The binder covers a patch of strands, acidic loops and one helix on its target, an SRPBCC domain-containing protein from Actinomycetota. It is a minibinder of 63 residues that meets this surface with two helices.

Target sequence: MSTGVGVEQEARIAGKQGGGMTVEVSRTLQASVAHVWEVLVSPAGTAALLGEGAVLGGKGQHYYCSDGVSGVLRSYHPLEQLRVSFHETPDSPPSIVEVDLRAEGDATVVDLRHERITDEASVSFLERRWKESLDALAAVAVS

Starting binder sequence: MLAFLKRLMPRLAELAPFYLRRRERARERGEEGSEEEEEVTRIVRMLSRMMLMVRRMMYALEQ

Structure prediction before any mutation:
Amino acid sequence: MSTGVGVEQEARIAGKQGGGMTVEVSRTLQASVAHVWEVLVSPAGTAALLGEGAVLGGKGQHYYCSDGVSGVLRSYHPLEQLRVSFHETPDSPPSIVEVDLRAEGDATVVDLRHERITDEASVSFLERRWKESLDALAAVAVS
Amino acid sequence: MLAFLKRLMPRLAELAPFYLRRRERARERGEEGSEEEEEVTRIVRMLSRMMLMVRRMMYALEQ
Repeated sequence: MSTGVGVEQEARIAGKQGGGMTVEVSRTLQASVAHVWEVLVSPAGTAALLGEGAVLGGKGQHYYCSDGVSGVLRSYHPLEQLRVSFHETPDSPPSIVEVDLRAEGDATVVDLRHERITDEASVSFLERRWKESLDALAAVAVS
Repeated sequence: MLAFLKRLMPRLAELAPFYLRRRERARERGEEGSEEEEEVTRIVRMLSRMMLMVRRMMYALEQ
């Protein structure tokens, strides 16, 4: 039972009534919002964030990762927010991943919120995925 | 083993859009529940189980 990680999952407590589970991760990048956004929507940044193979098209277009994850671009607000649906597998109901940028001095806080997760066994794997994704995004931003 | 799983996963992932589009087209034609739609649904379920298994094995090996 990979769930029940003793350290927790603080975000799951907050989302219990909203229809599914929630994972939240944040990372502060030492770059301006404009630079972080430029990286985020670039091929390298998109692949770092969503997964290898992912390419962002227009709103309503699908993205597909080489590890089988897929989804749809739901909303796109330059310099502010990216929102996609997320299918862990072809048979999975959709969940929602929202990425918000906010300035903090000369730095940028990237807040990622993955909502409506229905498979409890997936929560710890998804938390790891998003921490690694934000680390990869940060690496692209400083290269 | 990890290198093999990394080669296998994209192959499984390439199949998913094809079967999902077939199922969507069948449902758009009102053929939900037909033999073909049911076959495609079984394939989608099988691919989903395989993708989860492979992905979790890759995670375990990357520890």

At the outset, the binder's first helix lies against the target's Y64, D67 and P90. Its second helix follows the target loop from E88 to D91 and reaches the target helix bearing F125. Each design is compared with the template, meaning the best design so far. All structures and outcomes are computed, and none has been confirmed by experiment.

The sequence containing P17->R is predicted to bind the target more tightly. In the first helix, proline touches the target's Y64, while arginine keeps that contact and also reaches the target's P90. The longer side chain may help by spanning strand and loop, and removing a proline may also steady the helix. This design becomes the template.

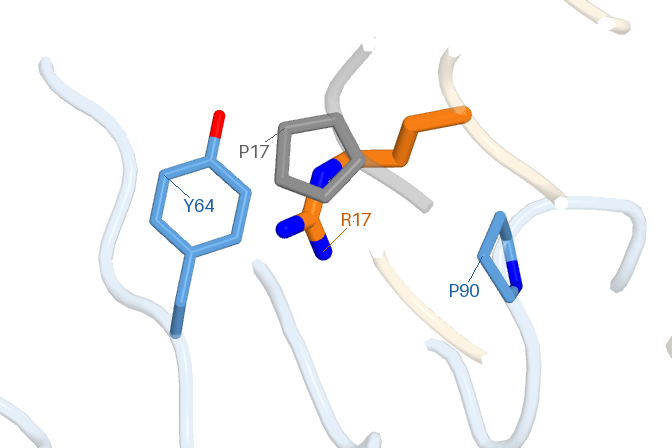
P17->R beside target Y64 and P90, with the old side chain in gray, the new one in orange and target residues in blue. These views use one predicted model apiece and draw its polar contacts as dashes; the text counts only contacts that most of the models share.

Against the template, A16->L/L52->F/Y59->L is predicted to be far worse. The original residues rest on target P90, on E88 and T89, and on F125 and R128, respectively. The new design cannot be placed reliably on the target, so crowding of the loop and loss of the tyrosine's contacts are only possible explanations. The template stays.

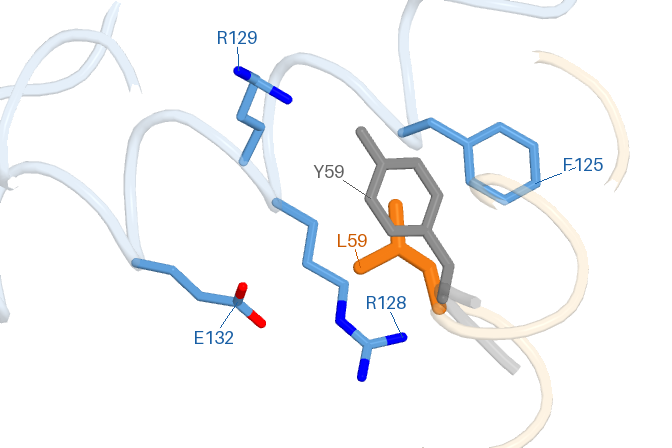
Y59->L with target F125, R128, R129 and E132.

For M51->T/R55->I/R56->Y, the computed verdict is detrimental. In the template, these second-helix arginines form salt bridges with target D67 and D119, and the methionine lies against G68, T89 and P90. The altered binder sits differently, with threonine at target P43, isoleucine at V41 and Y76, and tyrosine at W37 and P78. Removing two positive charges together may weaken its preference for the acidic site. The changes are dropped.

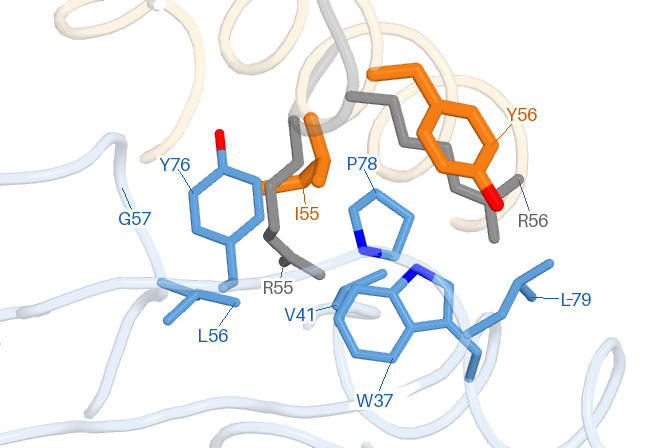
R55->I/R56->Y near target W37, V41, Y76 and P78, with the old binder laid onto the new pose.

The predicted consequence of A16->G/L52->I/R55->L is greatly weakened binding. All three original residues touch the target's E88 to P90 stretch, and no dependable pose emerges for their replacements. Glycine and branched isoleucine may destabilize the helices, and a positive charge is lost, but the causes cannot be separated. The template is retained.

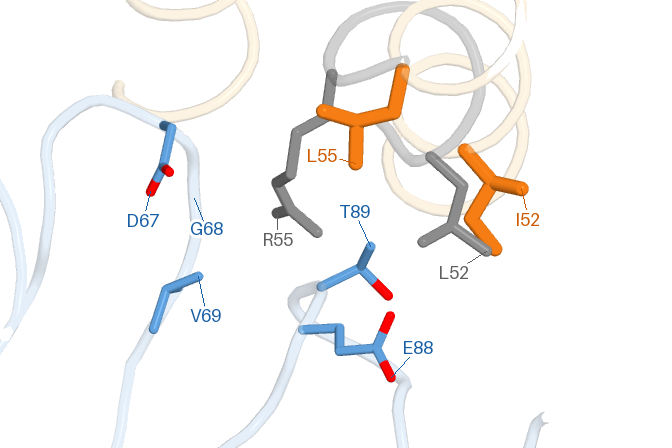
L52->I/R55->L with target D67, G68, V69, E88 and T89.

The modelled binding outcome for R21->H, relative to the template, is a wash. Neither side chain makes a steady target contact from this first-helix position, which probably explains the indifference. Arginine stays.

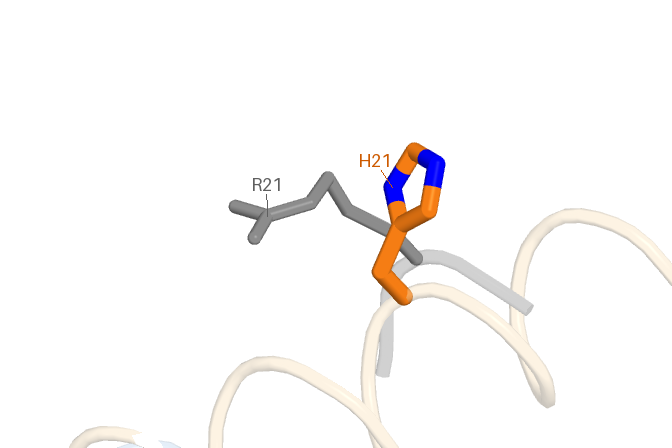
R21->H, with no target residue close enough to be drawn.

The sequence containing P10->R is expected to bind more tightly. Proline only grazes the target's S66, whereas arginine hydrogen-bonds to it and forms a salt bridge with the target's E52. Pairing with this acidic loop, perhaps aided by a more regular first helix, appears to outweigh some lost packing at target P90 and D91. The change is carried forward.

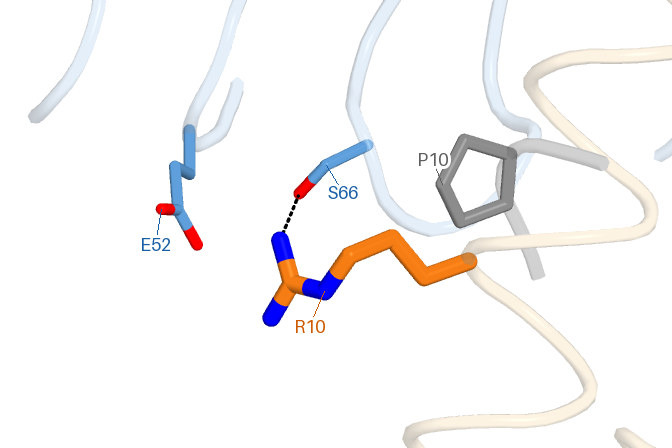
P10->R with target E52 and S66.

Compared with this template, R10->P/S48->G/R56->Y is computed to be far worse. The reversion gives up the bridge to target E52, and glycine loses the serine's hydrogen bond to the backbone of target D91. Tyrosine trades a bridge with target D119 for contacts with S122 and F125. Undoing the preceding gain probably explains part of the decline, and none of the changes is kept.

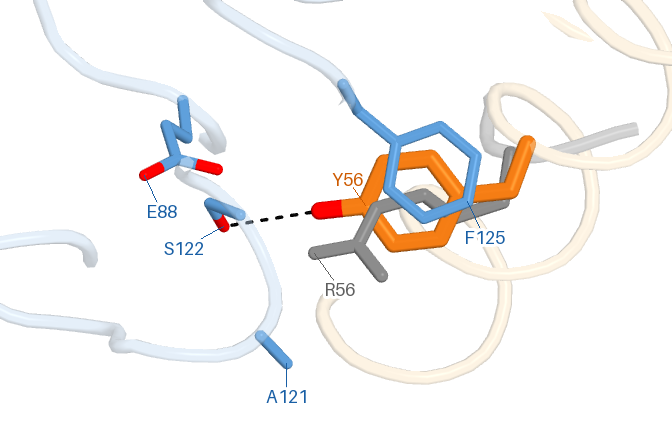
R56->Y near target E88, A121, S122 and F125, with the old binder laid onto the new pose.

The predicted verdict on R45->K/L52->R/Y59->H is beneficial. Where leucine made only glancing contact, R52 hydrogen-bonds to target T89 and pairs with target D91. Binder position 45 still just brushes D91, and histidine rests on target F125 as tyrosine did, while binder R56 loses its bridge to D119. The new polar contacts make R52 the likeliest contributor, though it is not tested alone. All three changes enter the template.

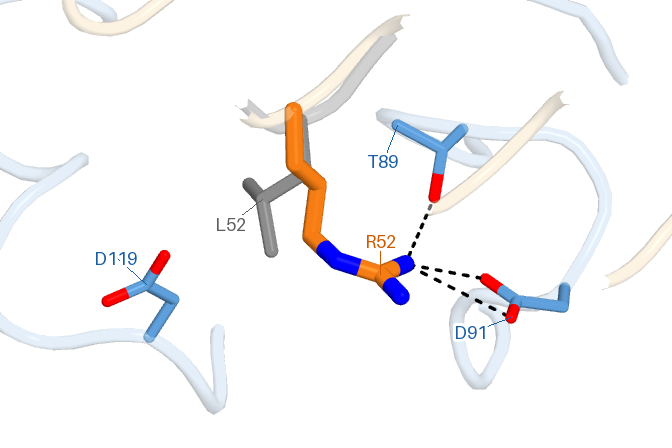
L52->R with target T89, D91 and D119.

The modelled consequence of M9->L/M51->I/R55->K is strengthened binding. Leucine keeps the contact with target D67, isoleucine shifts from target G68 and P90 to T89 and P90, and lysine preserves the hydrogen bonds to the backbone of target D67 and E88. Elsewhere, binder A13, E24 and K45 gain contacts with target D67, H62 and D91, respectively, although R52 lets go of its bridge to D91. The shorter side chains may let the helices settle closer. This design becomes the template.

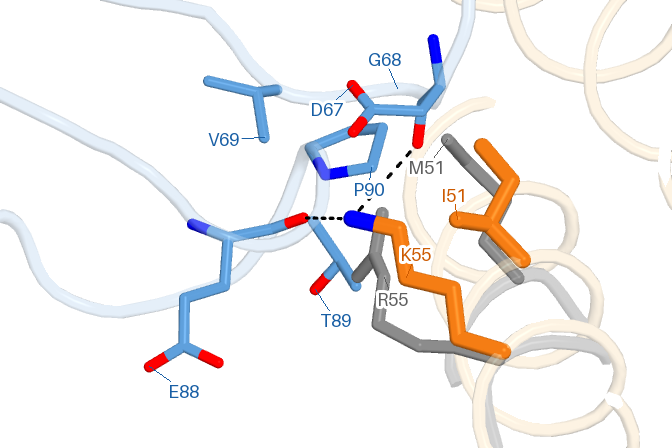
M51->I/R55->K with target D67, G68, E88, T89 and P90.

For R56->T, the expected binding outcome is neither gain nor loss. In the current template, R56 again bridges to target D119, while threonine has no lasting contact. The bridge may be dispensable because binder R52 now pairs with the same aspartate. The template keeps R56.

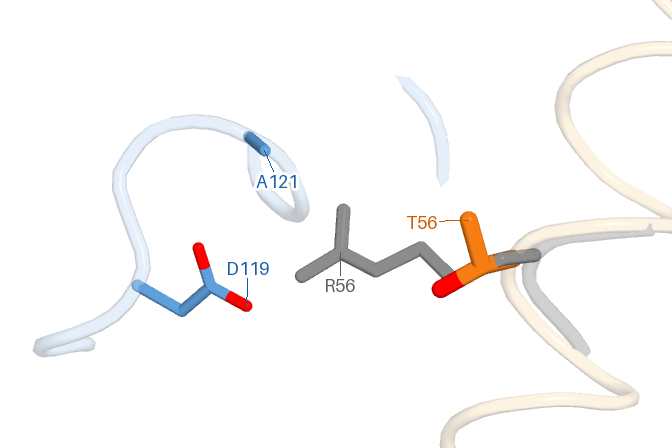
R56->T with target D119 and A121.

The sequence containing L20->I is predicted to bind more loosely. From the first helix, leucine touches both Y64 and P90 of the target, but isoleucine reaches only P90. Since the two are equal in size and similarly hydrophobic, the difference probably lies in shape, with leucine branching farther from the backbone. Leucine is retained.

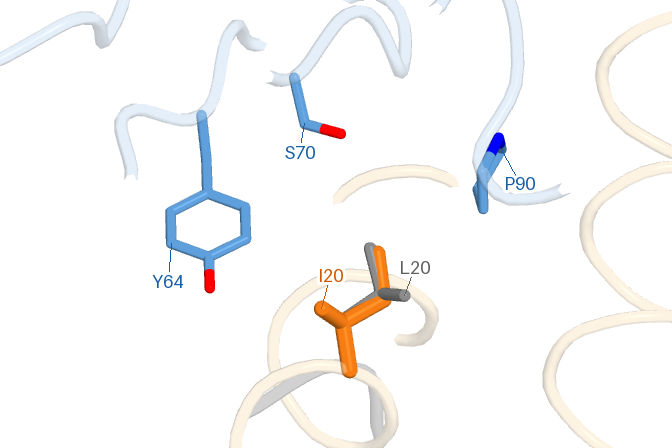
L20->I with target Y64, S70 and P90.

Against the template, K55->V is computed to be about equivalent. Valine gives up the lysine's hydrogen bonds to the backbone of target D67 and E88 and makes no steady contact of its own. The contacts do not explain why this costs so little. Lysine stays.

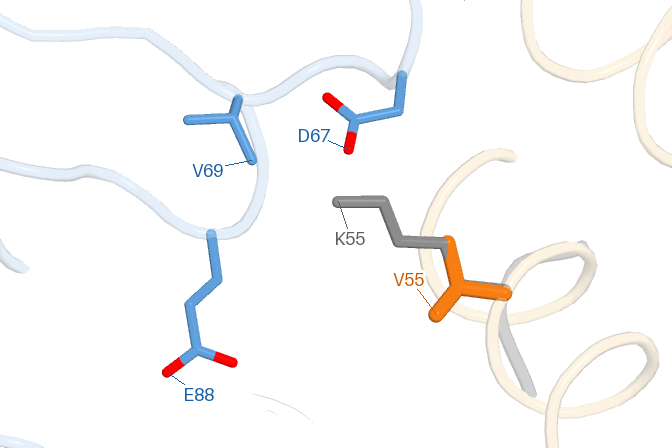
K55->V with target D67, V69 and E88.

The modelled verdict on R17->N/E24->G/V44->K is detrimental. Asparagine still touches target Y64 and adds a hydrogen bond to the backbone of C65, and lysine keeps the valine's contact with target P90. Glycine, however, loses target H62, and binder S48 loses its hydrogen bond to T89. These losses or glycine's flexibility could be responsible, and the design is set aside.

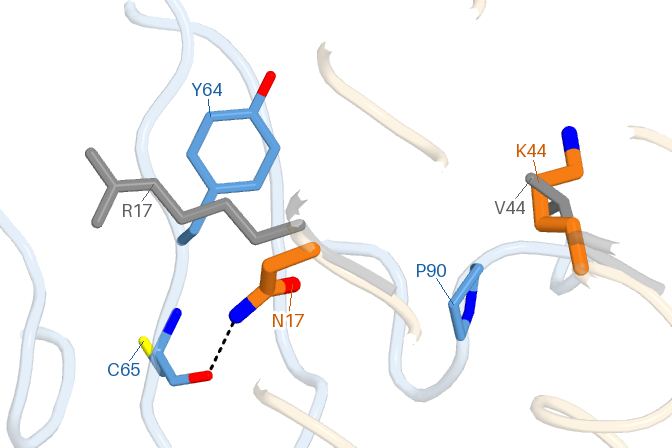
R17->N/V44->K with target Y64, C65 and P90.

The expected consequence of L20->V/E24->L/S48->L is much weaker binding. Valine, like isoleucine before it, fails to reach target Y64, and L24 loses target H62. L48 lies against target T89 and D91 but cannot make the serine's hydrogen bonds. Poorer fit at both strand and loop plausibly outweighs a new salt bridge from binder R23 to D91. The template stands.

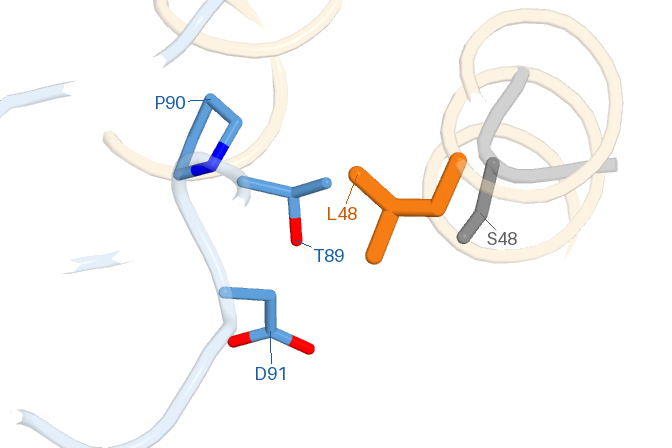
S48->L near target T89, P90 and D91, with the old binder laid onto the new pose.

The predicted binding outcome for A13->E/R17->F/S48->W is a large loss. With no trustworthy pose, only the template's contacts offer clues. Glutamate would put a negative charge beside target D67, phenylalanine would replace the arginine on target Y64, and tryptophan would need room where serine fits against the target's T89 to D91 loop. The changes are discarded.

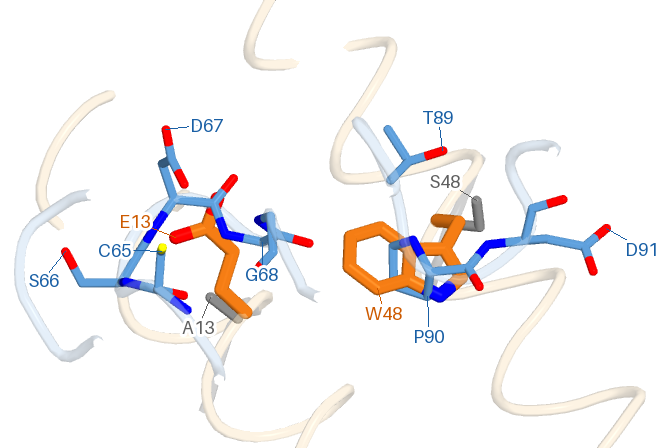
A13->E/S48->W near target S66, D67, T89, P90 and D91, with the variant laid onto the template's pose.

The sequence containing R10->P/K45->R/R52->L, which restores three starting residues, is modelled as binding more loosely. Proline forfeits the bridge to target E52, and leucine keeps target T89 but loses the polar links to S92 and D119. New bridges from binder R45 to D91 and binder K55 to D67 apparently do not compensate, so the template is unchanged.

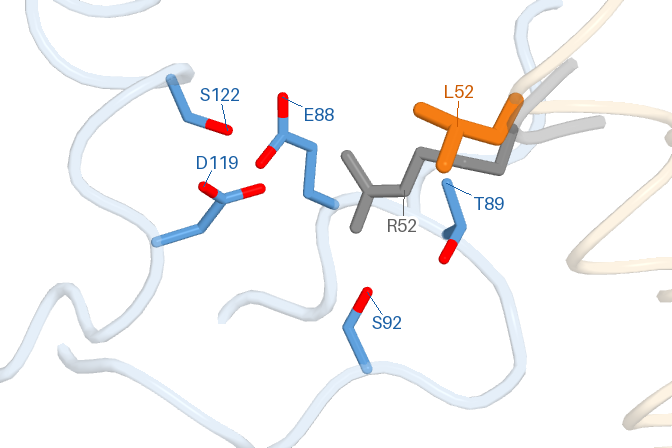
R52->L with target E88, T89, S92, D119 and S122.

The best design is therefore the one formed by adding M9->L/M51->I/R55->K to the earlier P17->R, P10->R and R45->K/L52->R/Y59->H. Its interface is modelled with confidence, and it is predicted to bind far better than the starting design.

Final binder sequence: MLAFLKRLLRRLAELARFYLRRRERARERGEEGSEEEEEVTRIVKMLSRMIRMVKRMMHALEQ

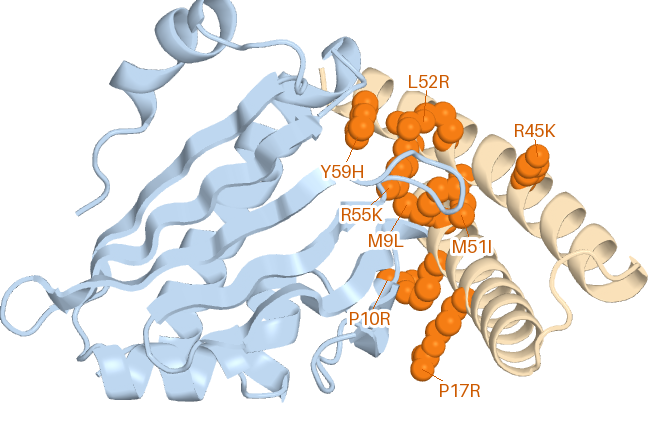
The final complex, with the target in pale blue, the binder in pale orange and side chains that differ from the start as orange spheres.

The predictions favor a binder that packs around the target's Y64 and P90 and offers positive charge to the nearby acidic loops. Single changes give the clearest support to three binder residues: arginine at 10 to pair with target E52, arginine rather than proline at 17 to lie on Y64, and leucine at 20 to span Y64 and P90. Grouped changes suggest, less firmly, a small hydrogen-bonding serine at binder position 48, arginine at 52 to reach target S92 and D119, and compact hydrophobic residues at 9, 13 and 51.

Binder positions 21, 55 and 56 each tolerate a substitution with little predicted effect, although the design that removes both charges at 55 and 56 fares worse. The predictions disfavor prolines at 10 and 17 and branching close to the backbone at 20. They also caution, on the evidence of combined changes alone, against glycine or bulk at 16 and 48, against losing the contact from 24 to target H62, and against an acidic side chain facing target D67.